# Mutating an antibody against a ferric uptake regulator

The target is a bacterial ferric uptake regulator of the Fur family.

Target sequence: MGIIKYKTKQQELLLSCFKAMQGRHFTAEDVSAYFQKKNISIGIATIYRQIEKFVAQGVVQKYFLGEQNAACFQYMGEECHKEVSHFHLKCEKCGTLIHLECHDLEKLSSHLMADHGFTLDPFRTVFYGLCKNCSHAANSL

Starting antibody Fv, with heavy and light chains each numbered sequentially: VH: QVKLVQSGAEVKKPGASVKVSCKASGYTSSSANIAWVRQAPGQGLEWIGEIAQEYGAANYAQKFQGRATMTADTSTSTVYMELSSLRSEDTAVYYCARVDYNTDGMDVWGQGTTVTVSS VL: DIQMTQSPSSLSASVGDRVTITCQASQDISNYLNWYQQKPGKAPKLLIYYASKLHSGVPSRFSGSGSGTDYTFTISSLQPEDIATYYCQQDLLPSMTFGGGTKVEIK

Predicted structure:
Amino acid sequence: MGIIKYKTKQQELLLSCFKAMQGRHFTAEDVSAYFQKKNISIGIATIYRQIEKFVAQGVVQKYFLGEQNAACFQYMGEECHKEVSHFHLKCEKCGTLIHLECHDLEKLSSHLMADHGFTLDPFRTVFYGLCKNCSHAANSL
Amino acid sequence: QVKLVQSGAEVKKPGASVKVSCKASGYTSSSANIAWVRQAPGQGLEWIGEIAQEYGAANYAQKFQGRATMTADTSTSTVYMELSSLRSEDTAVYYCARVDYNTDGMDVWGQGTTVTVSS
Amino acid sequence: DIQMTQSPSSLSASVGDRVTITCQASQDISNYLNWYQQKPGKAPKLLIYYASKLHSGVPSRFSGSGSGTDYTFTISSLQPEDIATYYCQQDLLPSMTFGGGTKVEIK
Repeated sequence: MGIIKYKTKQQELLLSCFKAMQGRHFTAEDVSAYFQKKNISIGIATIYRQIEKFVAQGVVQKYFLGEQNAACFQYMGEECHKEVSHFHLKCEKCGTLIHLECHDLEKLSSHLMADHGFTLDPFRTVFYGLCKNCSHAANSL
Repeated sequence: QVKLVQSGAEVKKPGASVKVSCKASGYTSSSANIAWVRQAPGQGLEWIGEIAQEYGAANYAQKFQGRATMTADTSTSTVYMELSSLRSEDTAVYYCARVDYNTDGMDVWGQGTTVTVSS
Repeated sequence: DIQMTQSPSSLSASVGDRVTITCQASQDISNYLNWYQQKPGKAPKLLIYYASKLHSGVPSRFSGSGSGTDYTFTISSLQPEDIATYYCQQDLLPSMTFGGGTKVEIK
């Protein structure tokens, strides 16, 4: 993986916005407010479209945290080749996102590289299923 | 193949509203935005606004702010554009188009909906 | 809003001619410029994005170039099927805007 380069002033400003919110989830409305403080008018639909570029690159992680038509985002970092990323589990019922650092998943990643010539993209790898609570609810039915 | 299919032609009187639909046919990414563009007879293309259909969030060109309203129904893969307080100069063909985030271009267009505003 | 000045408004050329259309933006748009073709009675079609990148399936006789405020669209050898109106469109925030269009006809 190489260094991610951004081609416009607005994309650079978006990255600065994400860094200012590092360690927190943020919304498109938070991004809009950030630009408004800088006297820059950007439409909300355009903000979503630009954020999707960063999501596709793994720079930003998208989450759905229990609200219809709502998403939040988290800045994951620009230098993907230099940071060890952990794996994500997502519950398909409640939407809970679990950040997992697990030896067995690291072994799986190593196995895929060694035996199948495949390098996982940790920023794009998500395991979907049911969390403990939602799995117990399904079994109770 | 992705296709965008728009609702049929409309004839309206001044002061009325019109609501045009745009339905995705085939596979459409839920993260794709939909833009609306109109073209008056013999005139060029005019951007109205853009909606992030997955989130129901829209923004409009200043000229249309307060008159245009875009909504999305993700269960039917349909986007709507409503234009209120119609005037004769709103007579145009109205297009919807998918805005691809990879190109930032309108890479898939609907067939257009003719709206005629006359007394 | 960013104003887009497209010229000429129309042109006539012979089959095989090189055709050049220009677009000037009111401010630097950093290559966030697209080119569309619209044939009579049809929806527009994306030809070029990011000033110079050919969209999938577009013939190589179409090209784009330029930077900053000044952009150029070229048809290297005009074909009969290239009769259309061509539009530039800037994609730099806060809003999208189109040039006025260039109608291309065959002599």

All structures and binding outcomes here are computational predictions, and none has been measured.

## 1. Heavy Thr103Leu

Problem: Heavy Thr103, in CDR-H3, makes no lasting contact with the target. Is binding up, down or flat after Thr103Leu?

Solution: Flat, by prediction. Leucine finds no steady partner either, which probably explains the indifference. The starting design remains the current lead.

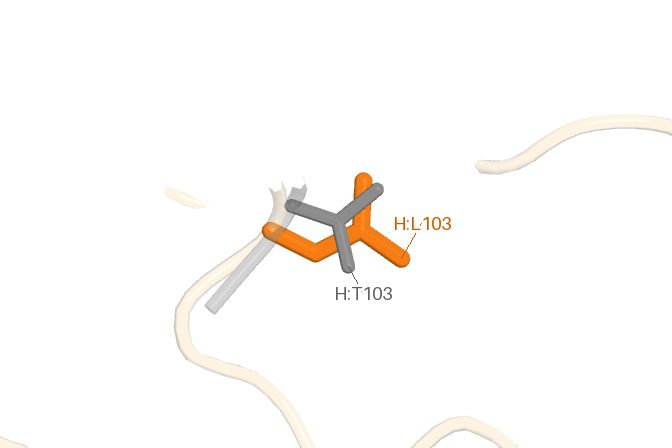
Heavy Thr103Leu, with the old side chain gray and the new one orange; target residues, otherwise blue, are too distant to appear. These views use one predicted model apiece and draw its polar contacts as dashes; the discussion ignores those that don't recur across predictions.

## 2. Heavy Tyr55Thr

Problem: Heavy Tyr55, in CDR-H2, rests against target Tyr48 and hydrogen-bonds to target Glu52 and Lys62. Should we expect Tyr55Thr to boost binding?

Solution: No, expect a steep decline. The mutant cannot be placed reliably on the target. Threonine keeps a hydroxyl but probably lacks the ring's reach and packing surface.

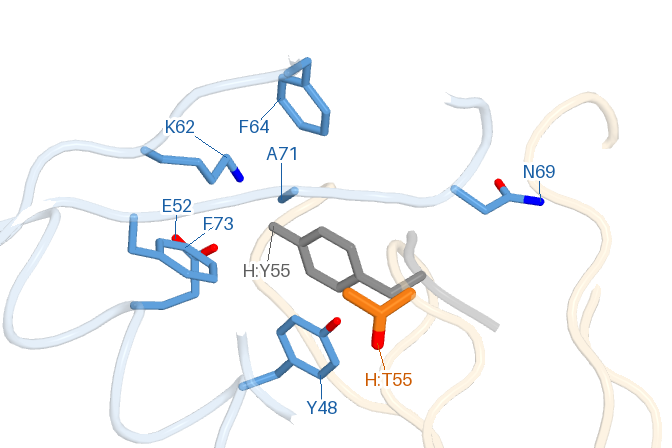
Heavy Tyr55Thr overlaid on the current lead's pose, near target Tyr48, Glu52 and Lys62.

## 3. Heavy Tyr55Lys

Problem: Lysine brings a long, positive side chain to the same spot beside target Tyr48, Glu52 and Lys62. Does binding survive heavy Tyr55Lys intact?

Solution: No, predicted binding weakens sharply, and no trustworthy arrangement emerges. Lysine could in principle pair with target Glu52, but it lacks a ring and may repel target Lys62.

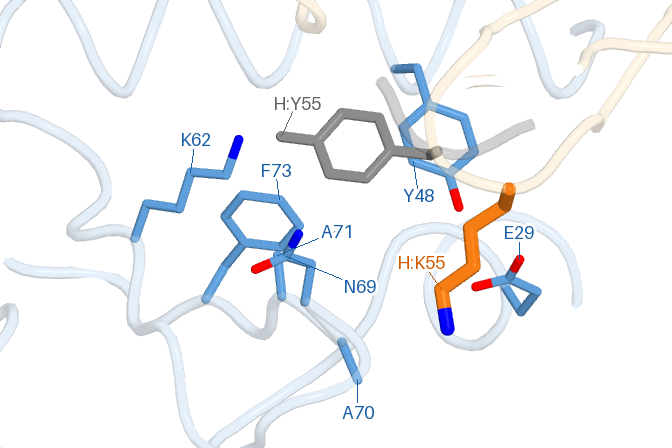
Heavy Tyr55Lys, with target residues including Tyr48, Lys62 and Ala71.

## 4. Light Tyr32Leu

Problem: Light Tyr32, in CDR-L1, lies against target Thr8. With Tyr32Leu, is binding tightened or loosened?

Solution: Tightened, by the look of the model, and this mutant becomes the current lead. Leucine contacts target Gln10 as well as Thr8, though the benefit may come simply from shedding a bulky ring.

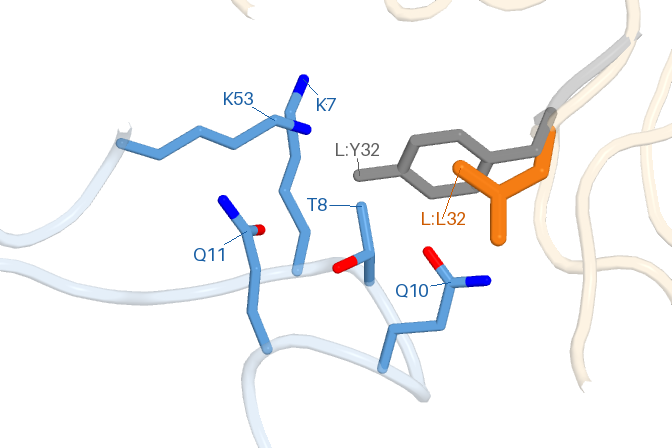
Light Tyr32Leu, with target residues including Thr8 and Gln10.

## 5. Light Leu32Ser

Problem: Light Leu32 now meets target Thr8 and Gln10. Is the small, polar replacement Leu32Ser a help, a hindrance or neither?

Solution: Neither, really, in the prediction. Serine only grazes target Thr8, suggesting that losing tyrosine matters more than gaining leucine's contacts. Leucine stays.

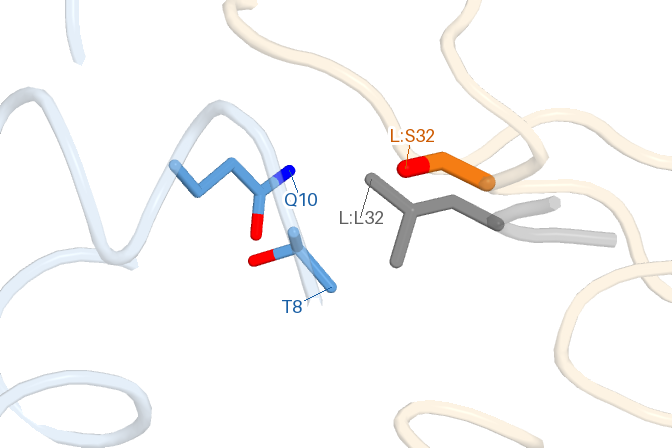
Light Leu32Ser beside target Thr8 and Gln10.

## 6. Light Asp91Ser

Problem: Light Asp91, in CDR-L3, forms a salt bridge with target Arg49 and a backbone hydrogen bond with target Gln10. Up, down or flat after Asp91Ser?

Solution: Predicted binding is far down. Serine loses both interactions and merely brushes target Gln10. The missing negative charge beside target Arg49 is the likely cause.

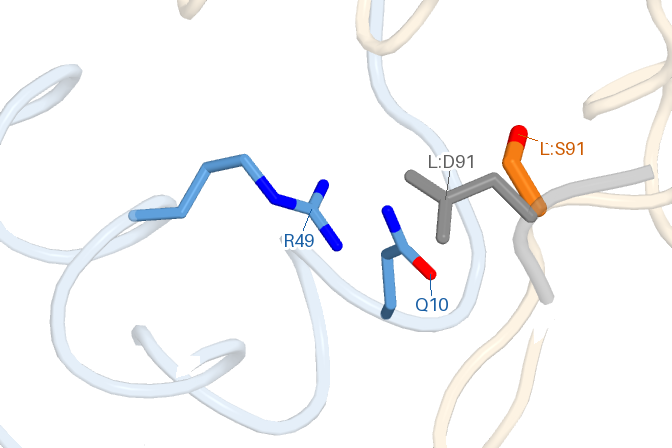
Light Asp91Ser beside target Gln10 and Arg49.

## 7. Heavy Asp104Ile

Problem: Heavy Asp104, in CDR-H3, forms salt bridges with target Arg49 and Lys53 and hydrogen-bonds to target Gln50. Should we expect a boost from Asp104Ile?

Solution: No, expect a large decline. The modelled complex is too uncertain to yield contacts. Hydrophobic isoleucine presumably leaves this positive patch short of a countercharge.

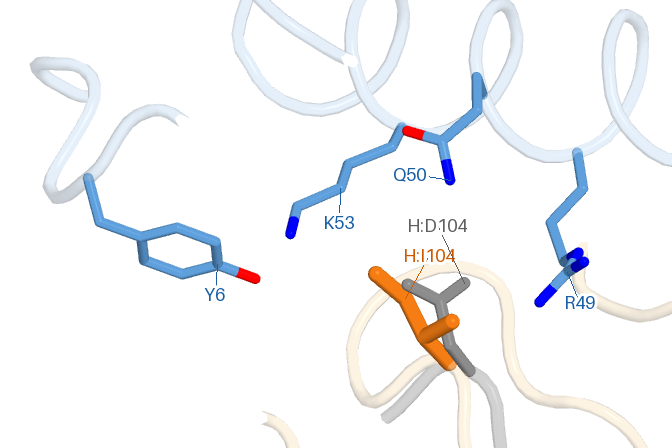
Heavy Asp104Ile with target Tyr6, Arg49, Gln50 and Lys53.

## 8. Light Asp91Glu

Problem: Return to light Asp91, the partner of target Arg49 and Gln10. Does binding survive Asp91Glu, which lengthens the side chain?

Solution: Yes, it is predicted to stay intact. Glutamate preserves the salt bridge and backbone hydrogen bond. Set beside serine, this suggests that charge matters more than exact length. The current lead keeps aspartate.

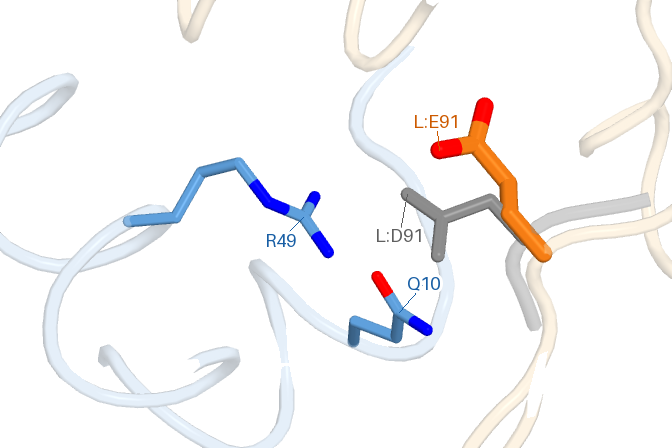
Light Asp91Glu beside target Gln10 and Arg49.

## 9. Heavy Tyr55Asn

Problem: In the current lead, heavy Tyr55 sits against target Tyr48 and Ala71 and hydrogen-bonds to target Lys62. Does Tyr55Asn tighten or loosen binding?

Solution: It loosens it greatly, the model suggests, leaving no dependable placement. Asparagine, like threonine and lysine, can form hydrogen bonds, so the aromatic ring is probably what they all miss.

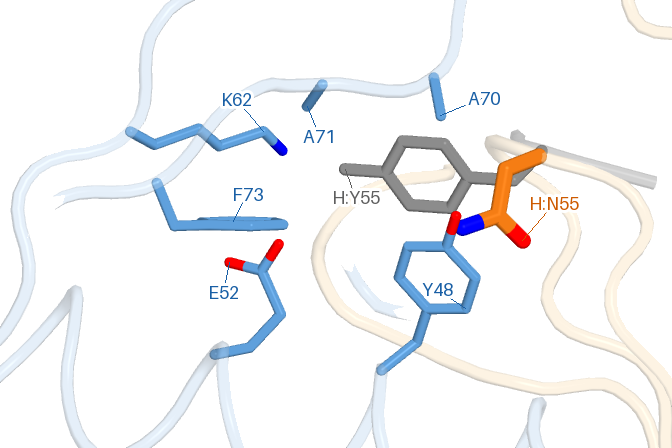
Heavy Tyr55Asn overlaid on the current lead's pose, near target Tyr48, Lys62 and Ala71.

## 10. Light Leu92Ile

Problem: Light Leu92, in CDR-L3, only skims target Gln10. What is your verdict on Leu92Ile: help, hindrance or neither?

Solution: Neither, as computed. Isoleucine skims the same residue, and moving a branch probably matters little at so slight a contact. Leucine stays.

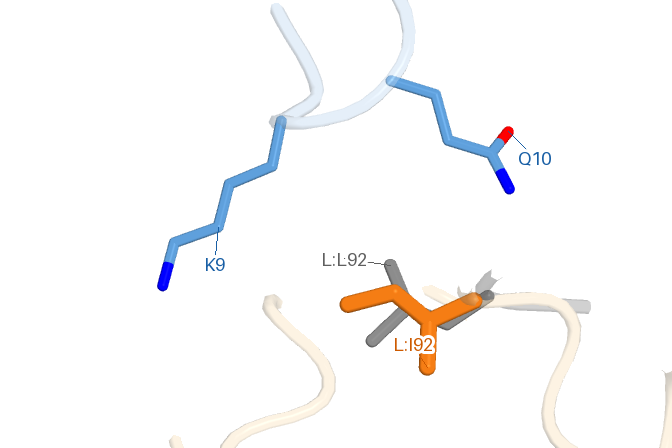
Light Leu92Ile near target Lys9 and Gln10.

## 11. Heavy Ala52Tyr

Problem: Heavy Ala52, in CDR-H2, touches Ala45 and Tyr48 on a target helix. Is binding up, down or flat after Ala52Tyr?

Solution: Down, by prediction. The new tyrosine lies against target Tyr48 and Glu52 and hydrogen-bonds to target Glu52 and Lys62. Heavy Asn33 and Tyr55 gain contacts too, but heavy Tyr55 loses its hydrogen bond to target Lys62. The added ring may displace a more valuable neighbor, and alanine stays.

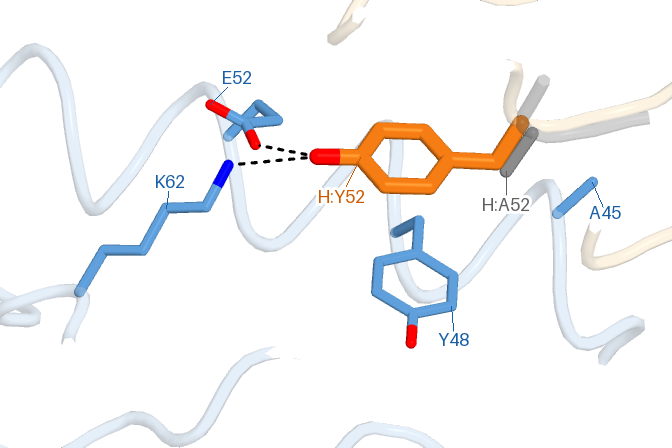
Heavy Ala52Tyr with target Ala45, Tyr48, Glu52 and Lys62.

## 12. Light Pro94Gly

Problem: Light Pro94, in CDR-L3, leans on target Ser41. Should we expect Pro94Gly to boost binding?

Solution: Yes, a boost is predicted, and the mutation joins light Tyr32Leu in the current lead. Glycine only grazes target Gln10 and Thr46. Light Ser30 gains contact with target Lys9, while light Leu93 stops packing against target Gln10. These contacts do not clearly explain the gain; perhaps a more flexible loop settles better.

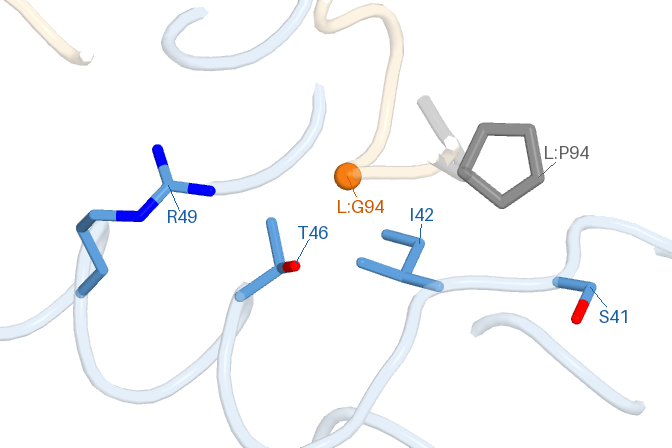
Light Pro94Gly with target Ser41, Ile42, Thr46 and Arg49.

## 13. Light Leu92Phe

Problem: Light Leu92 still makes only glancing contact with target Gln10. Does binding survive the larger, aromatic Leu92Phe intact?

Solution: Yes, intact in the model. Phenylalanine also just brushes target Gln10, and light Lys53 loses contact with target Tyr6 at no evident cost. This position seems peripheral, and leucine stays.

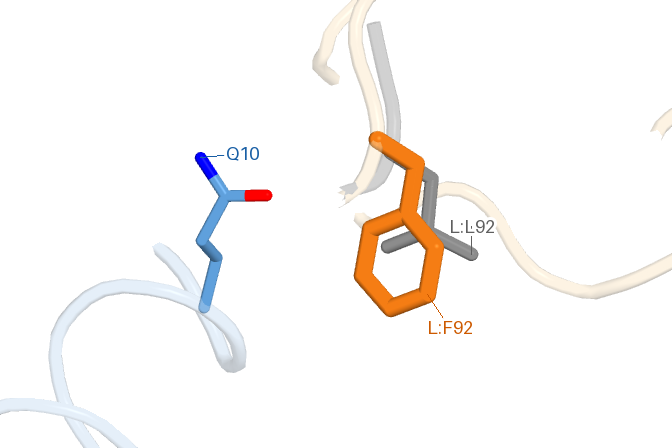
Light Leu92Phe near target Gln10.

## 14. Heavy Glu50Arg

Problem: Heavy Glu50, in CDR-H2, touches target Ala45, hydrogen-bonds to target Thr46 and forms a salt bridge with target Arg49. With Glu50Arg, is binding tightened or loosened?

Solution: Greatly loosened, according to the prediction, with no credible docking. Reversing the charge probably turns attraction to target Arg49 into repulsion, and the extra bulk may add crowding.

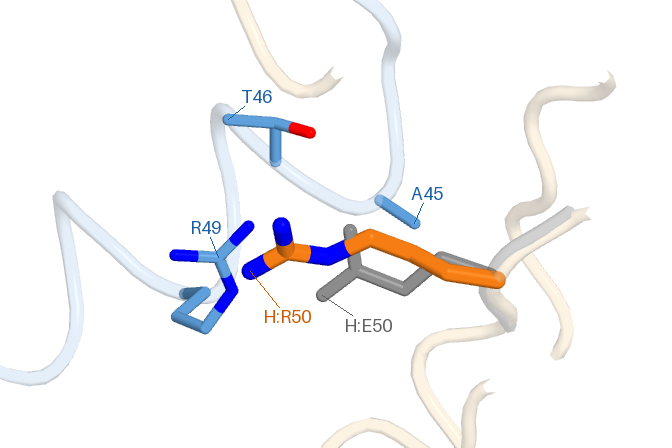
Heavy Glu50Arg overlaid on the current lead's pose, beside target Ala45, Thr46 and Arg49.

## 15. Heavy Glu54Leu

Problem: Heavy Glu54, in CDR-H2, forms a salt bridge with target Lys62 but sits near the like-charged target Glu52. Is Glu54Leu a help, a hindrance or neither?

Solution: Neither, the calculation suggests. Leucine scarcely reaches target Lys62 and Asn69. Losing an attraction and a repulsion together may cancel out. Glutamate stays.

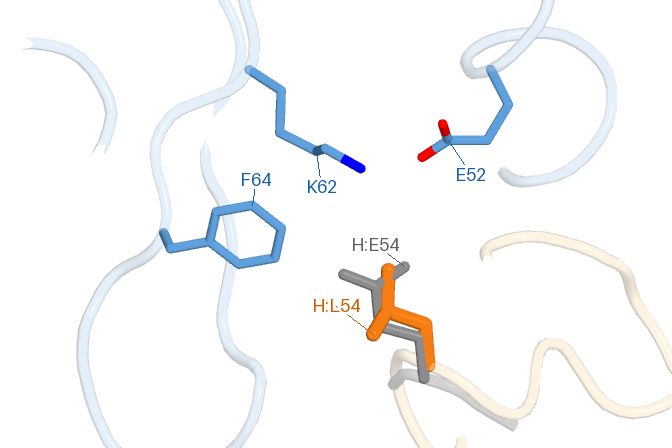
Heavy Glu54Leu with target Glu52, Lys62 and Phe64.

## 16. Heavy Gly105Ala

Problem: Heavy Gly105, in CDR-H3, has no persistent target contact. Up, down or flat after Gly105Ala?

Solution: Predicted binding is flat. Alanine makes no steady contact either, and the loop apparently accommodates its methyl group. Glycine stays.

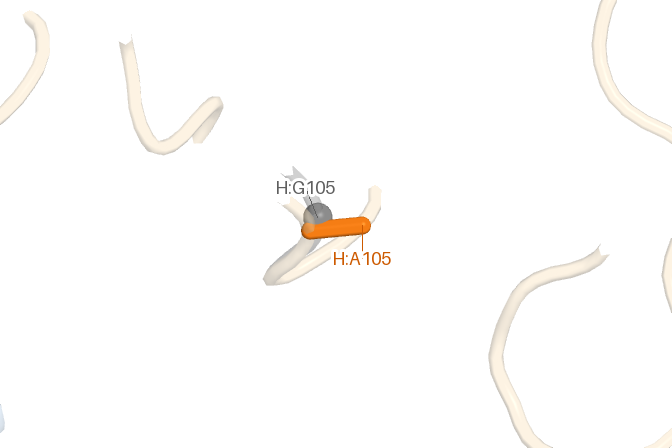
Heavy Gly105Ala, with no target residue near enough to draw.

## What this target wants

The best design overall carries light Tyr32Leu + Pro94Gly. Its interface is modelled with confidence, and it is predicted to bind better than the starting antibody.

Final sequence: VH: QVKLVQSGAEVKKPGASVKVSCKASGYTSSSANIAWVRQAPGQGLEWIGEIAQEYGAANYAQKFQGRATMTADTSTSTVYMELSSLRSEDTAVYYCARVDYNTDGMDVWGQGTTVTVSS VL: DIQMTQSPSSLSASVGDRVTITCQASQDISNLLNWYQQKPGKAPKLLIYYASKLHSGVPSRFSGSGSGTDYTFTISSLQPEDIATYYCQQDLLGSMTFGGGTKVEIK

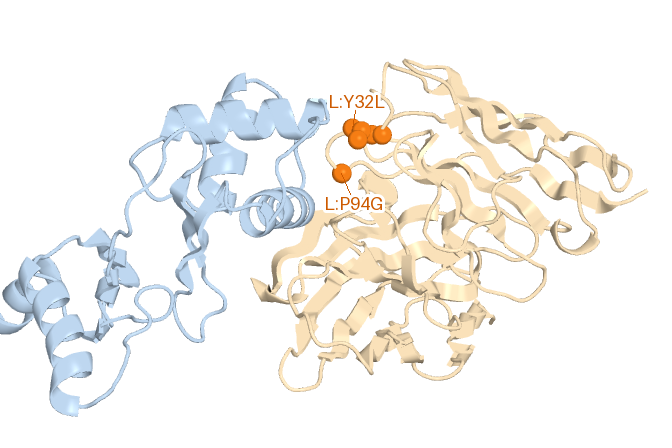
The final complex, with the target pale blue, the antibody pale orange and the mutated side chains as orange spheres.

The predictions favor acidic side chains around target Arg49. These are heavy Glu50, heavy Asp104, which also pairs with target Lys53, and either aspartate or glutamate at light 91. Beside target Tyr48 and Lys62, they favor tyrosine at heavy 55, with a small neighbor such as alanine at heavy 52.

The predicted gains lie in the light chain, with a residue smaller than tyrosine at 32 and glycine in place of proline at 94. Light 92 and heavy 54, 103 and 105 tolerate the mutations tried, without benefit.

The predictions argue against removing or reversing the negative charges facing target Arg49, replacing heavy Tyr55 with a nonaromatic polar or charged residue, or crowding heavy 52, even when doing so adds contacts.